User: An arginine on one strand of my target faces a glutamate and an aspartate of a 91-residue minibinder. The target is a CDGSH-type zinc finger domain protein from Planctomycetia.

Target sequence: MNSQVDLLQTQPQMNEVIIRTRENGPLVITGPVTIIDHQYSRFDLPPGKNIALCRCGASQNKPFCDGAHRQCGFIATELATGHNSPDASH

Starting binder: SFHFYNGSPVESIKEIIRAAREMARRHGSHPALRRFFERHFDEFKREVRRRGLRSREARDAIAMGEDAMIYIDQYPNDPAMLARSLENVLQ

Structure prediction before any mutation:
């Protein structure tokens, strides 16, 4: 008779990190994250606040958004439905 | 106030952001600035929701206020960067 494995593996509830694309703008992160540079040092982040990362490439405070996307006319309107559907209607 | 400036959500949020920029210029990145902006932006969002506004203009105005709030939080010790970021929203 097989022994019953009675160990409940209680996984902690994952705190979801949400990254939202802002139409024509930054990537906005909600939830707990650590951001490191290419030398593995951490950026100081405001605790418990939303964080906007540069998407347009024009920020003067990379990796963070400083509103430059509005000045350079950055356009990004892609929706998940456009990526998830094989019928790309234009 | 329950009234949009000139009936425009974008012009209304711009007035709030201009006030925050002036506070940043005079006093730097101060906790009172955050409280001022958060309160008025919350009232603004409630009015947009109450009126059922879902236009591109209303969405743009919400995005502008969200951006301003993020910059206020990102630049607590850099009033020059805060003021520049708020100016980018206003243009």
């Amino acid at each position: 008779m097989n022994s019953q494995v009675d160990l409940l593996q209680t996984q902690p509830q994952m705190n979801e990190v949400i990254i939202r694309t802002r139409e024509n703008g930054p990537l906005v992160i909600t939830g707990p994250v650590t951001i490191i540079d290419h030398q593995y040092s951490r950026f100081d982040l405001p605790p418990g606040k939303n964080i906007a990362l540069c998407r347009c490439g024009a920020s003067q405070n990379k990796p963070f958004c400083d509103g430059a996307h509005r000045q350079c006319g950055f356009i990004a309107t892609e929706l998940a439905t456009g990526h998830n559907s094989p019928d790309a209607s234009h | 106030s329950f009234h949009f400036y000139n009936g425009s959500p974008v012009e209304s949020i711009k007035e709030i952001i201009r006030a925050a920029r002036e506070m940043a210029r005079r006093h730097g990145s101060h906790p009172a600035l955050r409280r001022f902006f958060e309160r008025h932006f919350d009232e603004f969002k409630r009015e947009v929701r109450r009126r059922g506004l879902r236009s591109r203009e209303a969405r743009d105005a919400i995005a502008m206020g969200e951006d301003a709030m993020i910059y206020i939080d990102q630049y607590p010790n850099d009033p020059a960067m805060l003021a520049r970021s708020l100016e980018n929203v206003l243009q």

How do they fit together?

Expert: The structures and binding outcomes here all come from computation, not experiment. That arginine is target R22, which forms salt bridges with E66 and D67 on binder helix 3. Binder D67 also pairs with target R70. Further along, binder Y71, Q74 and Y75, with N88 on helix 4, hydrogen-bond to the backbone of the target loop from C65 to G67. Each step makes replacements in the template, the best design so far, and is compared with it.

User: What does A63S do?

Expert: By the model, it leaves the chance of binding about the same, so the template stays. On helix 3, serine keeps alanine's backbone hydrogen bond to target R22 and adds side-chain bonds to target R22 and R70. Binder R56 loses its salt bridge with target E23, which may offset the gain.

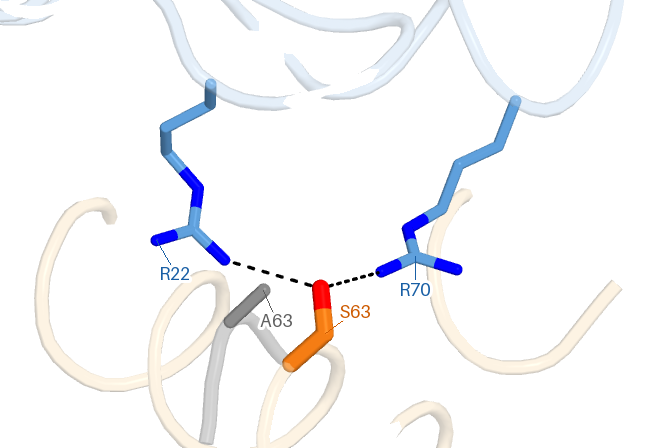
A63S is shown with the old side chain gray, the new one orange, and target R22 and R70 blue. These views use one predicted model apiece and draw its polar contacts as dashes; only those that persist from model to model count as bonds in the text.

User: What about R34G with N88D?

Expert: The pair is far less likely to bind, by the model. In the template, R34 on helix 2 sits near the like-charged target K49, while N88 hydrogen-bonds to the backbone of target D66. The variant has no reliable placement. An aspartate could repel target D66, and glycine could loosen the helix, but the effects cannot be separated.

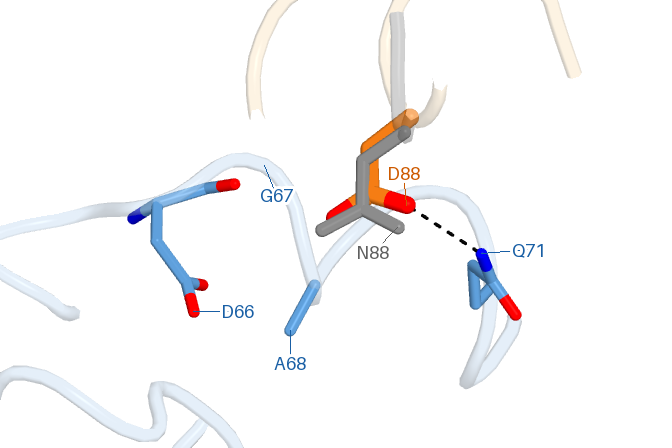
N88D appears with target D66, G67, A68 and Q71.

User: And Y71N with S85M?

Expert: The model makes this design less likely to bind. Binder Y71 rests against target C65 and D66 and bonds to the backbone of G67, whereas asparagine only grazes C65. Methionine on helix 4 meets target D66, as serine does. Binder Q74 and Y75 also lose their hydrogen bonds to the target backbone.

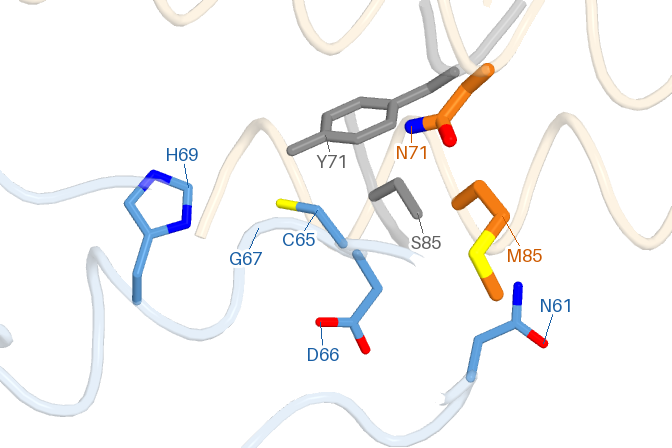
Y71N and S85M are drawn with target N61, C65, D66, G67 and H69.

User: What happens with Y71N alone?

Expert: It too is less likely to bind, by the model. Asparagine makes only glancing contact with target C65, D66 and G67, and gains elsewhere, including a hydrogen bond from binder D67 to target H69, do not compensate. A short polar side chain probably covers this loop too poorly.

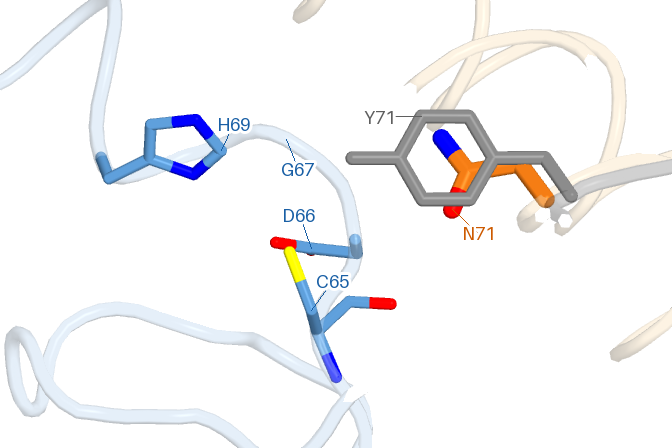
Y71N is shown beside target C65, D66, G67 and H69.

User: How does S85T fare?

Expert: Binding becomes less likely in the model. Serine and threonine both lie against target D66, so the contacts do not explain the drop. Threonine's branched side chain generally suits helices less well, which might matter in helix 4.

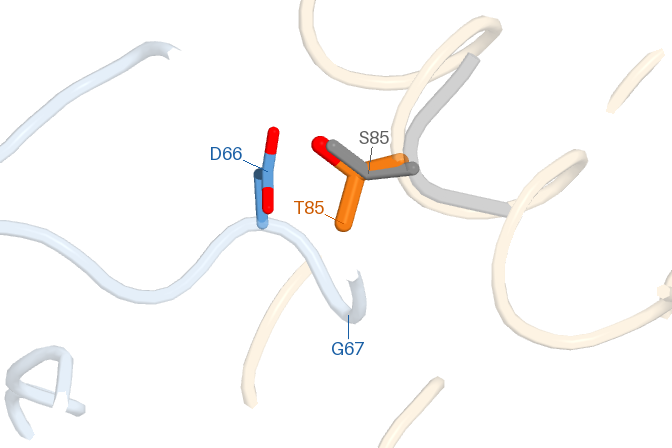
S85T appears beside target D66 and G67.

User: What does N88S change?

Expert: The model finds it less likely to bind. Serine keeps the contact with target G67 and the backbone hydrogen bond to target Q71, but loses asparagine's bond to the backbone of target D66. It is probably too short to reach.

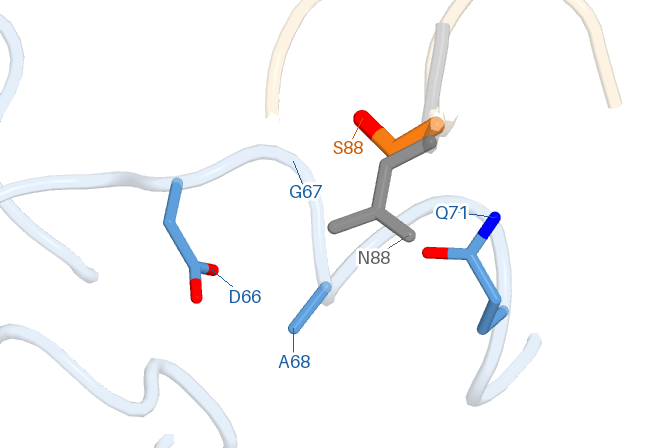
N88S is drawn with target D66, G67, A68 and Q71.

User: What about I70R?

Expert: This replacement is far less likely to bind, by the model. The isoleucine on helix 3 nestles against target V28, N50 and A52, and with arginine no dependable arrangement emerges. A long, positive side chain presumably fits badly on a largely nonpolar patch near the target's own arginines.

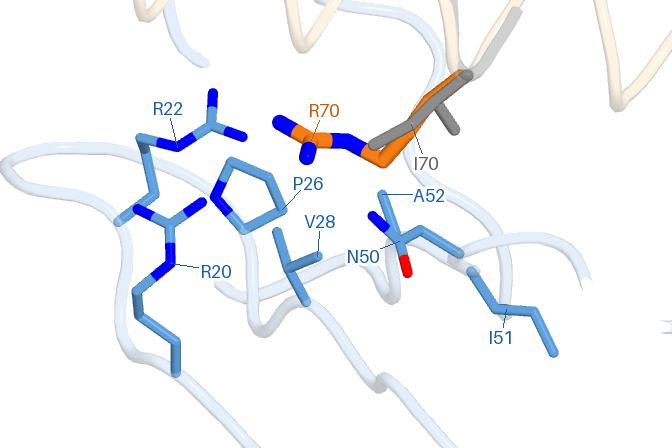
I70R is laid onto the earlier design's pose, with target residues including R22, V28, N50 and A52.

User: And A63L together with R84Q?

Expert: The modelled likelihood of binding hardly moves, and the template stays. Leucine leans on target R22 in place of alanine's backbone hydrogen bond. On helix 4, glutamine gives up arginine's bond to target Q60 and finds no lasting partner. The replacements may each be neutral, or they may cancel.

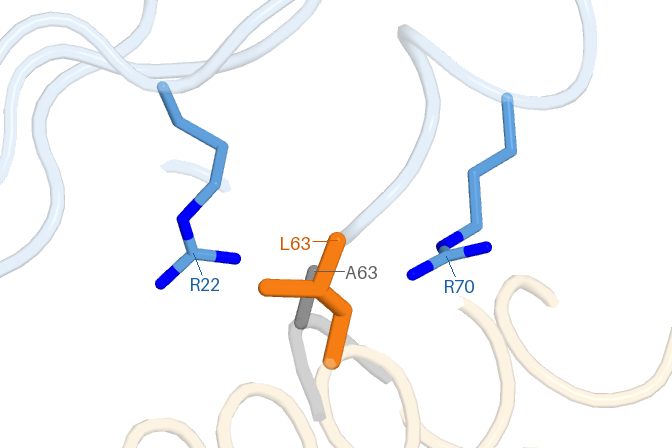
A63L is shown with target R22 and R70.

User: What does A63N give?

Expert: A design more likely to bind, by the model, and it becomes the template. Asparagine lies against target R22, where alanine offers a backbone hydrogen bond, and binder D73 gains contact with target P46. Since leucine also touches that arginine, contact alone may not explain the gain.

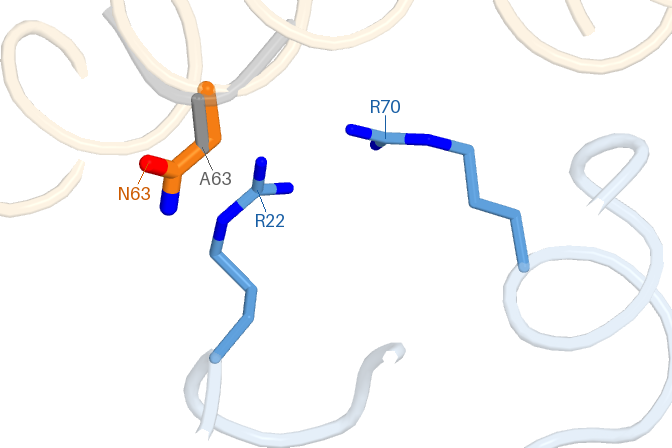
A63N appears with target R22 and R70.

User: How does N88S behave in this template?

Expert: It is again less likely to bind in the model. The hydrogen bonds to target D66 and Q71 go, and serine only brushes target G67 and R70. Contacts also shift around binder D73 and Q74. The lost bond to the backbone of target D66 is common to both N88S steps, making it the likeliest cause.

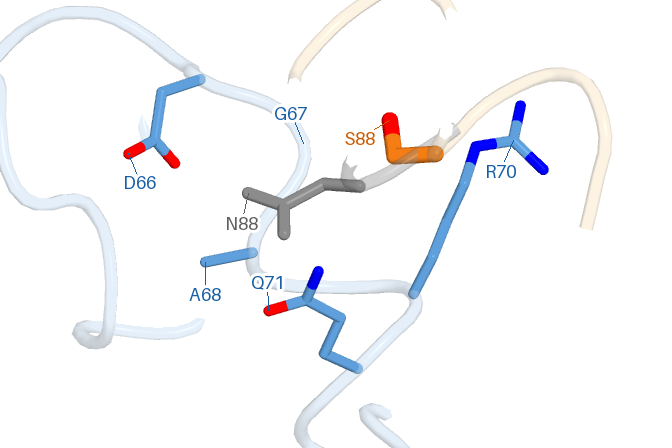
N88S is shown with target D66, G67, A68, R70 and Q71.

User: What about D67Y with I70Y?

Expert: By the model, binding is far less likely. In the template, D67 pairs with target R22 and R70, and I70 sits on the patch around target V28. The variant cannot be placed with confidence. Lost charge pairing, crowding by the rings, or both could be responsible.

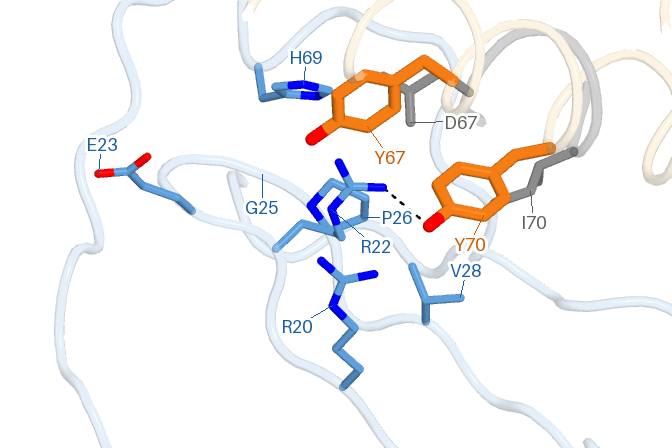
D67Y and I70Y are drawn with target residues including R20, R22, V28 and H69.

User: And Y71I with V89I?

Expert: Together they make the design more likely to bind, by the model, and both join N63 in the template. Binder I71 still covers target C65 and D66, though tyrosine's hydrogen bond is gone. On helix 4, I89 settles against target R70, which valine scarcely reaches. Binder M64 also gains contact with that arginine, while I70 leaves target N50. Better nonpolar packing is a plausible reason, but neither replacement can take the credit alone.

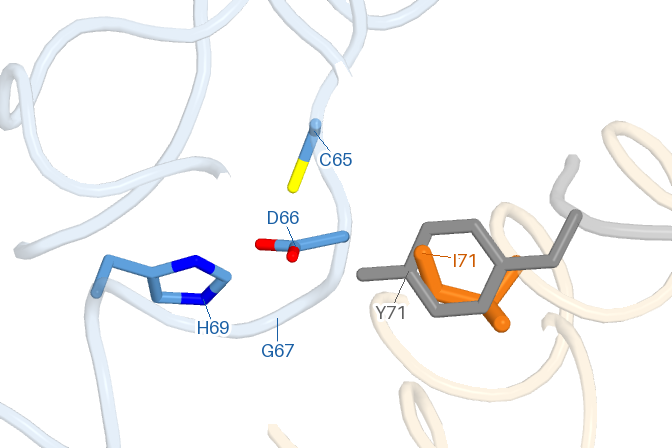
Y71I appears with target C65, D66, G67 and H69.

User: What does I89R do?

Expert: It leaves the design far less likely to bind, according to the model. Isoleucine lies along target R70, whereas the variant has no trustworthy bound structure. Placing one arginine against another probably turns a packing contact into repulsion.

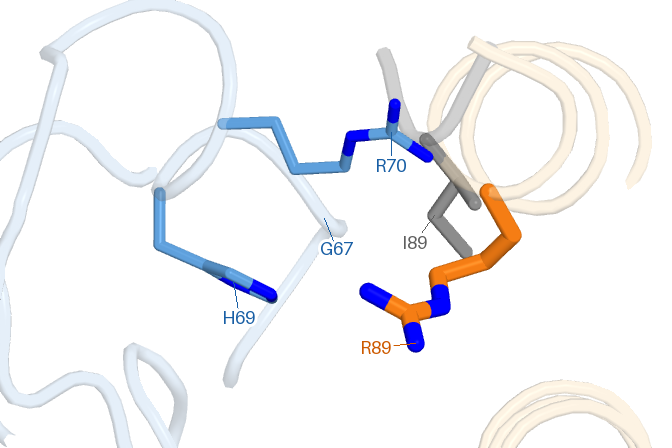
I89R is shown with target G67, H69 and R70.

User: How about M64F with N88E?

Expert: The model rates this pair far less likely to bind. The binder sits differently on the target. Phenylalanine on helix 3 still meets target R70, as methionine does, but glutamate loses asparagine's hold on target D66 and G67 and only skims Q71. Repulsion from target D66 would fit both this step and the one containing N88D, though neither tests the acid alone.

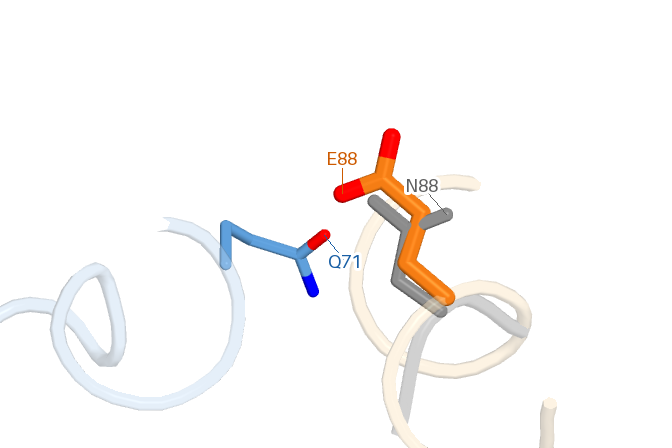
N88E is drawn with target Q71, with the old binder laid onto the new pose.

User: What comes of I71S with S85R?

Expert: Predicted binding is far less likely. Serine loses isoleucine's contact with target C65 and D66, and arginine hardly reaches D66, on which binder S85 rests. Binder Q74 loses its bonds to the target backbone, and binder D67 its bond to target H69. Either replacement could be unseating the binder from this loop.

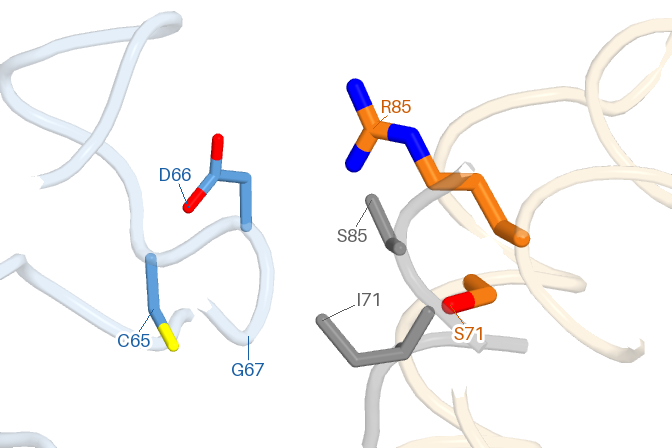
I71S and S85R appear with target C65, D66 and G67.

User: And N63S?

Expert: This design is more likely to bind, by the model, so S63 enters the template. The backbone hydrogen bond to target R22 remains, while the side chain trades a bond to target E23 for bonds to target R22 and R70. Serine makes those same bonds in the starting design without a clear benefit, so its value seems to depend on the surroundings, which now include binder I71 and I89.

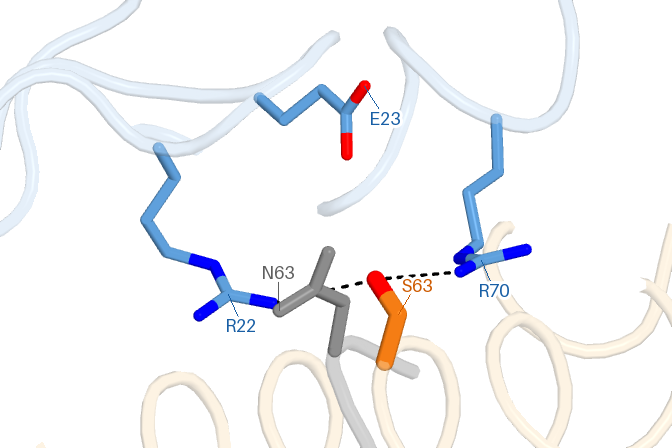
N63S is shown with target R22, E23 and R70.

User: What does M64Y change?

Expert: The design is about as likely to bind as before, by the model, and the template keeps M64. Tyrosine takes over methionine's contact with target R70, while binder I89 loses its own. The ring may simply redistribute packing around that arginine.

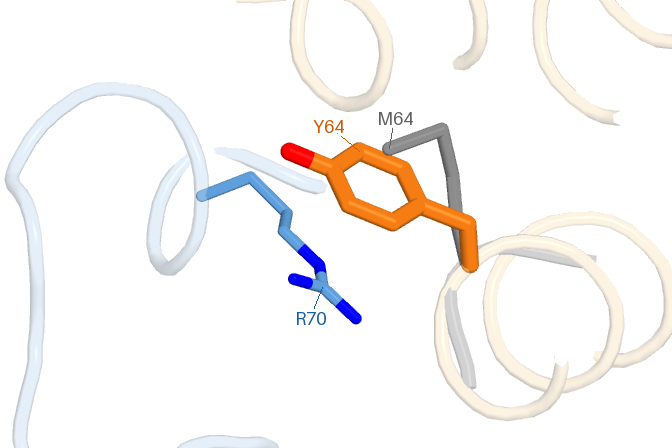
M64Y is drawn beside target R70.

User: What about D67Y by itself?

Expert: In the model it is far less likely to bind. Aspartate bridges target R22 and R70 and hydrogen-bonds to target H69, and with tyrosine no convincing complex forms. This single replacement suggests that the space between the arginines needs a compact, negative side chain.

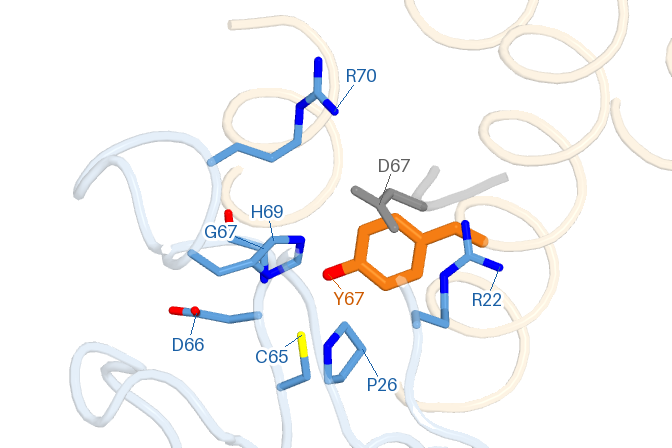
D67Y appears with target residues including R22, H69 and R70.

User: How does E66Q fare?

Expert: The modelled chance of binding is essentially unchanged, so E66 stays. On helix 3, the salt bridge to target R22 becomes a hydrogen bond, and binder S85 gains a bond to the backbone of target D66. A neutral polar partner appears sufficient here.

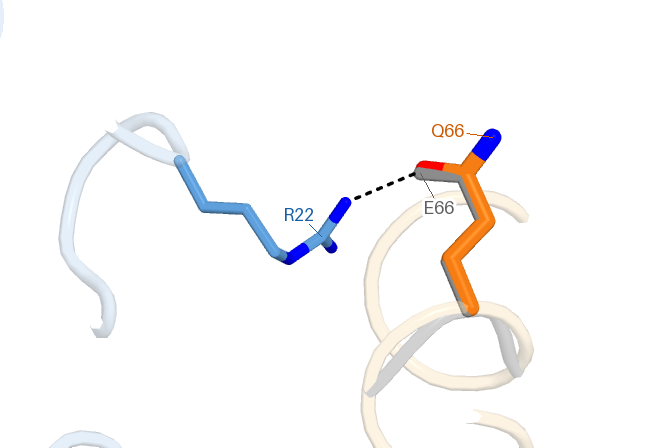
E66Q is shown beside target R22.

User: Which design is best overall?

Expert: The template carrying A63S, Y71I and V89I, which by the model is far more likely to bind than the start and has a confidently predicted interface.

Final binder: SFHFYNGSPVESIKEIIRAAREMARRHGSHPALRRFFERHFDEFKREVRRRGLRSREARDAISMGEDAMIIIDQYPNDPAMLARSLENILQ

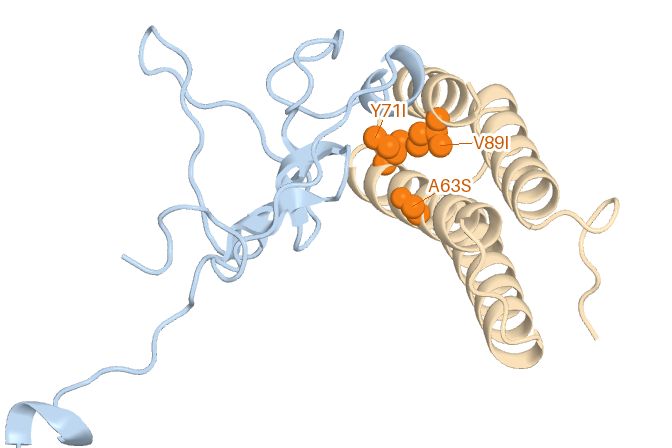
The whole final complex shows the target in pale blue and the binder in pale orange, with side chains that differ from the start as orange spheres.

User: What does this target want from a binder?

Expert: The predictions favor a binder that surrounds target R22 and R70. Binder D67 pairs with both, supported by a small hydrogen-bonding serine at 63 and by D60, which pairs with target R70. Binder position 66 accepts glutamate or glutamine. Methionine or tyrosine at 64 and isoleucine at 89 supply packing against target R70, and isoleucine at 70 ends up against target R22.

Along the target loop from C65 to G67, they favor a substantial hydrophobic side chain at binder position 71, serine at 85, and hydrogen bonds to the target backbone from N88, Q74 and Y75, though the latter two are never replaced.

They disfavor tyrosine at binder position 67, arginine at 70 or 89, small polar residues at 71, threonine at 85 and serine at 88. Acids at 88 and long side chains at 85 also look risky, though that evidence comes only from paired replacements.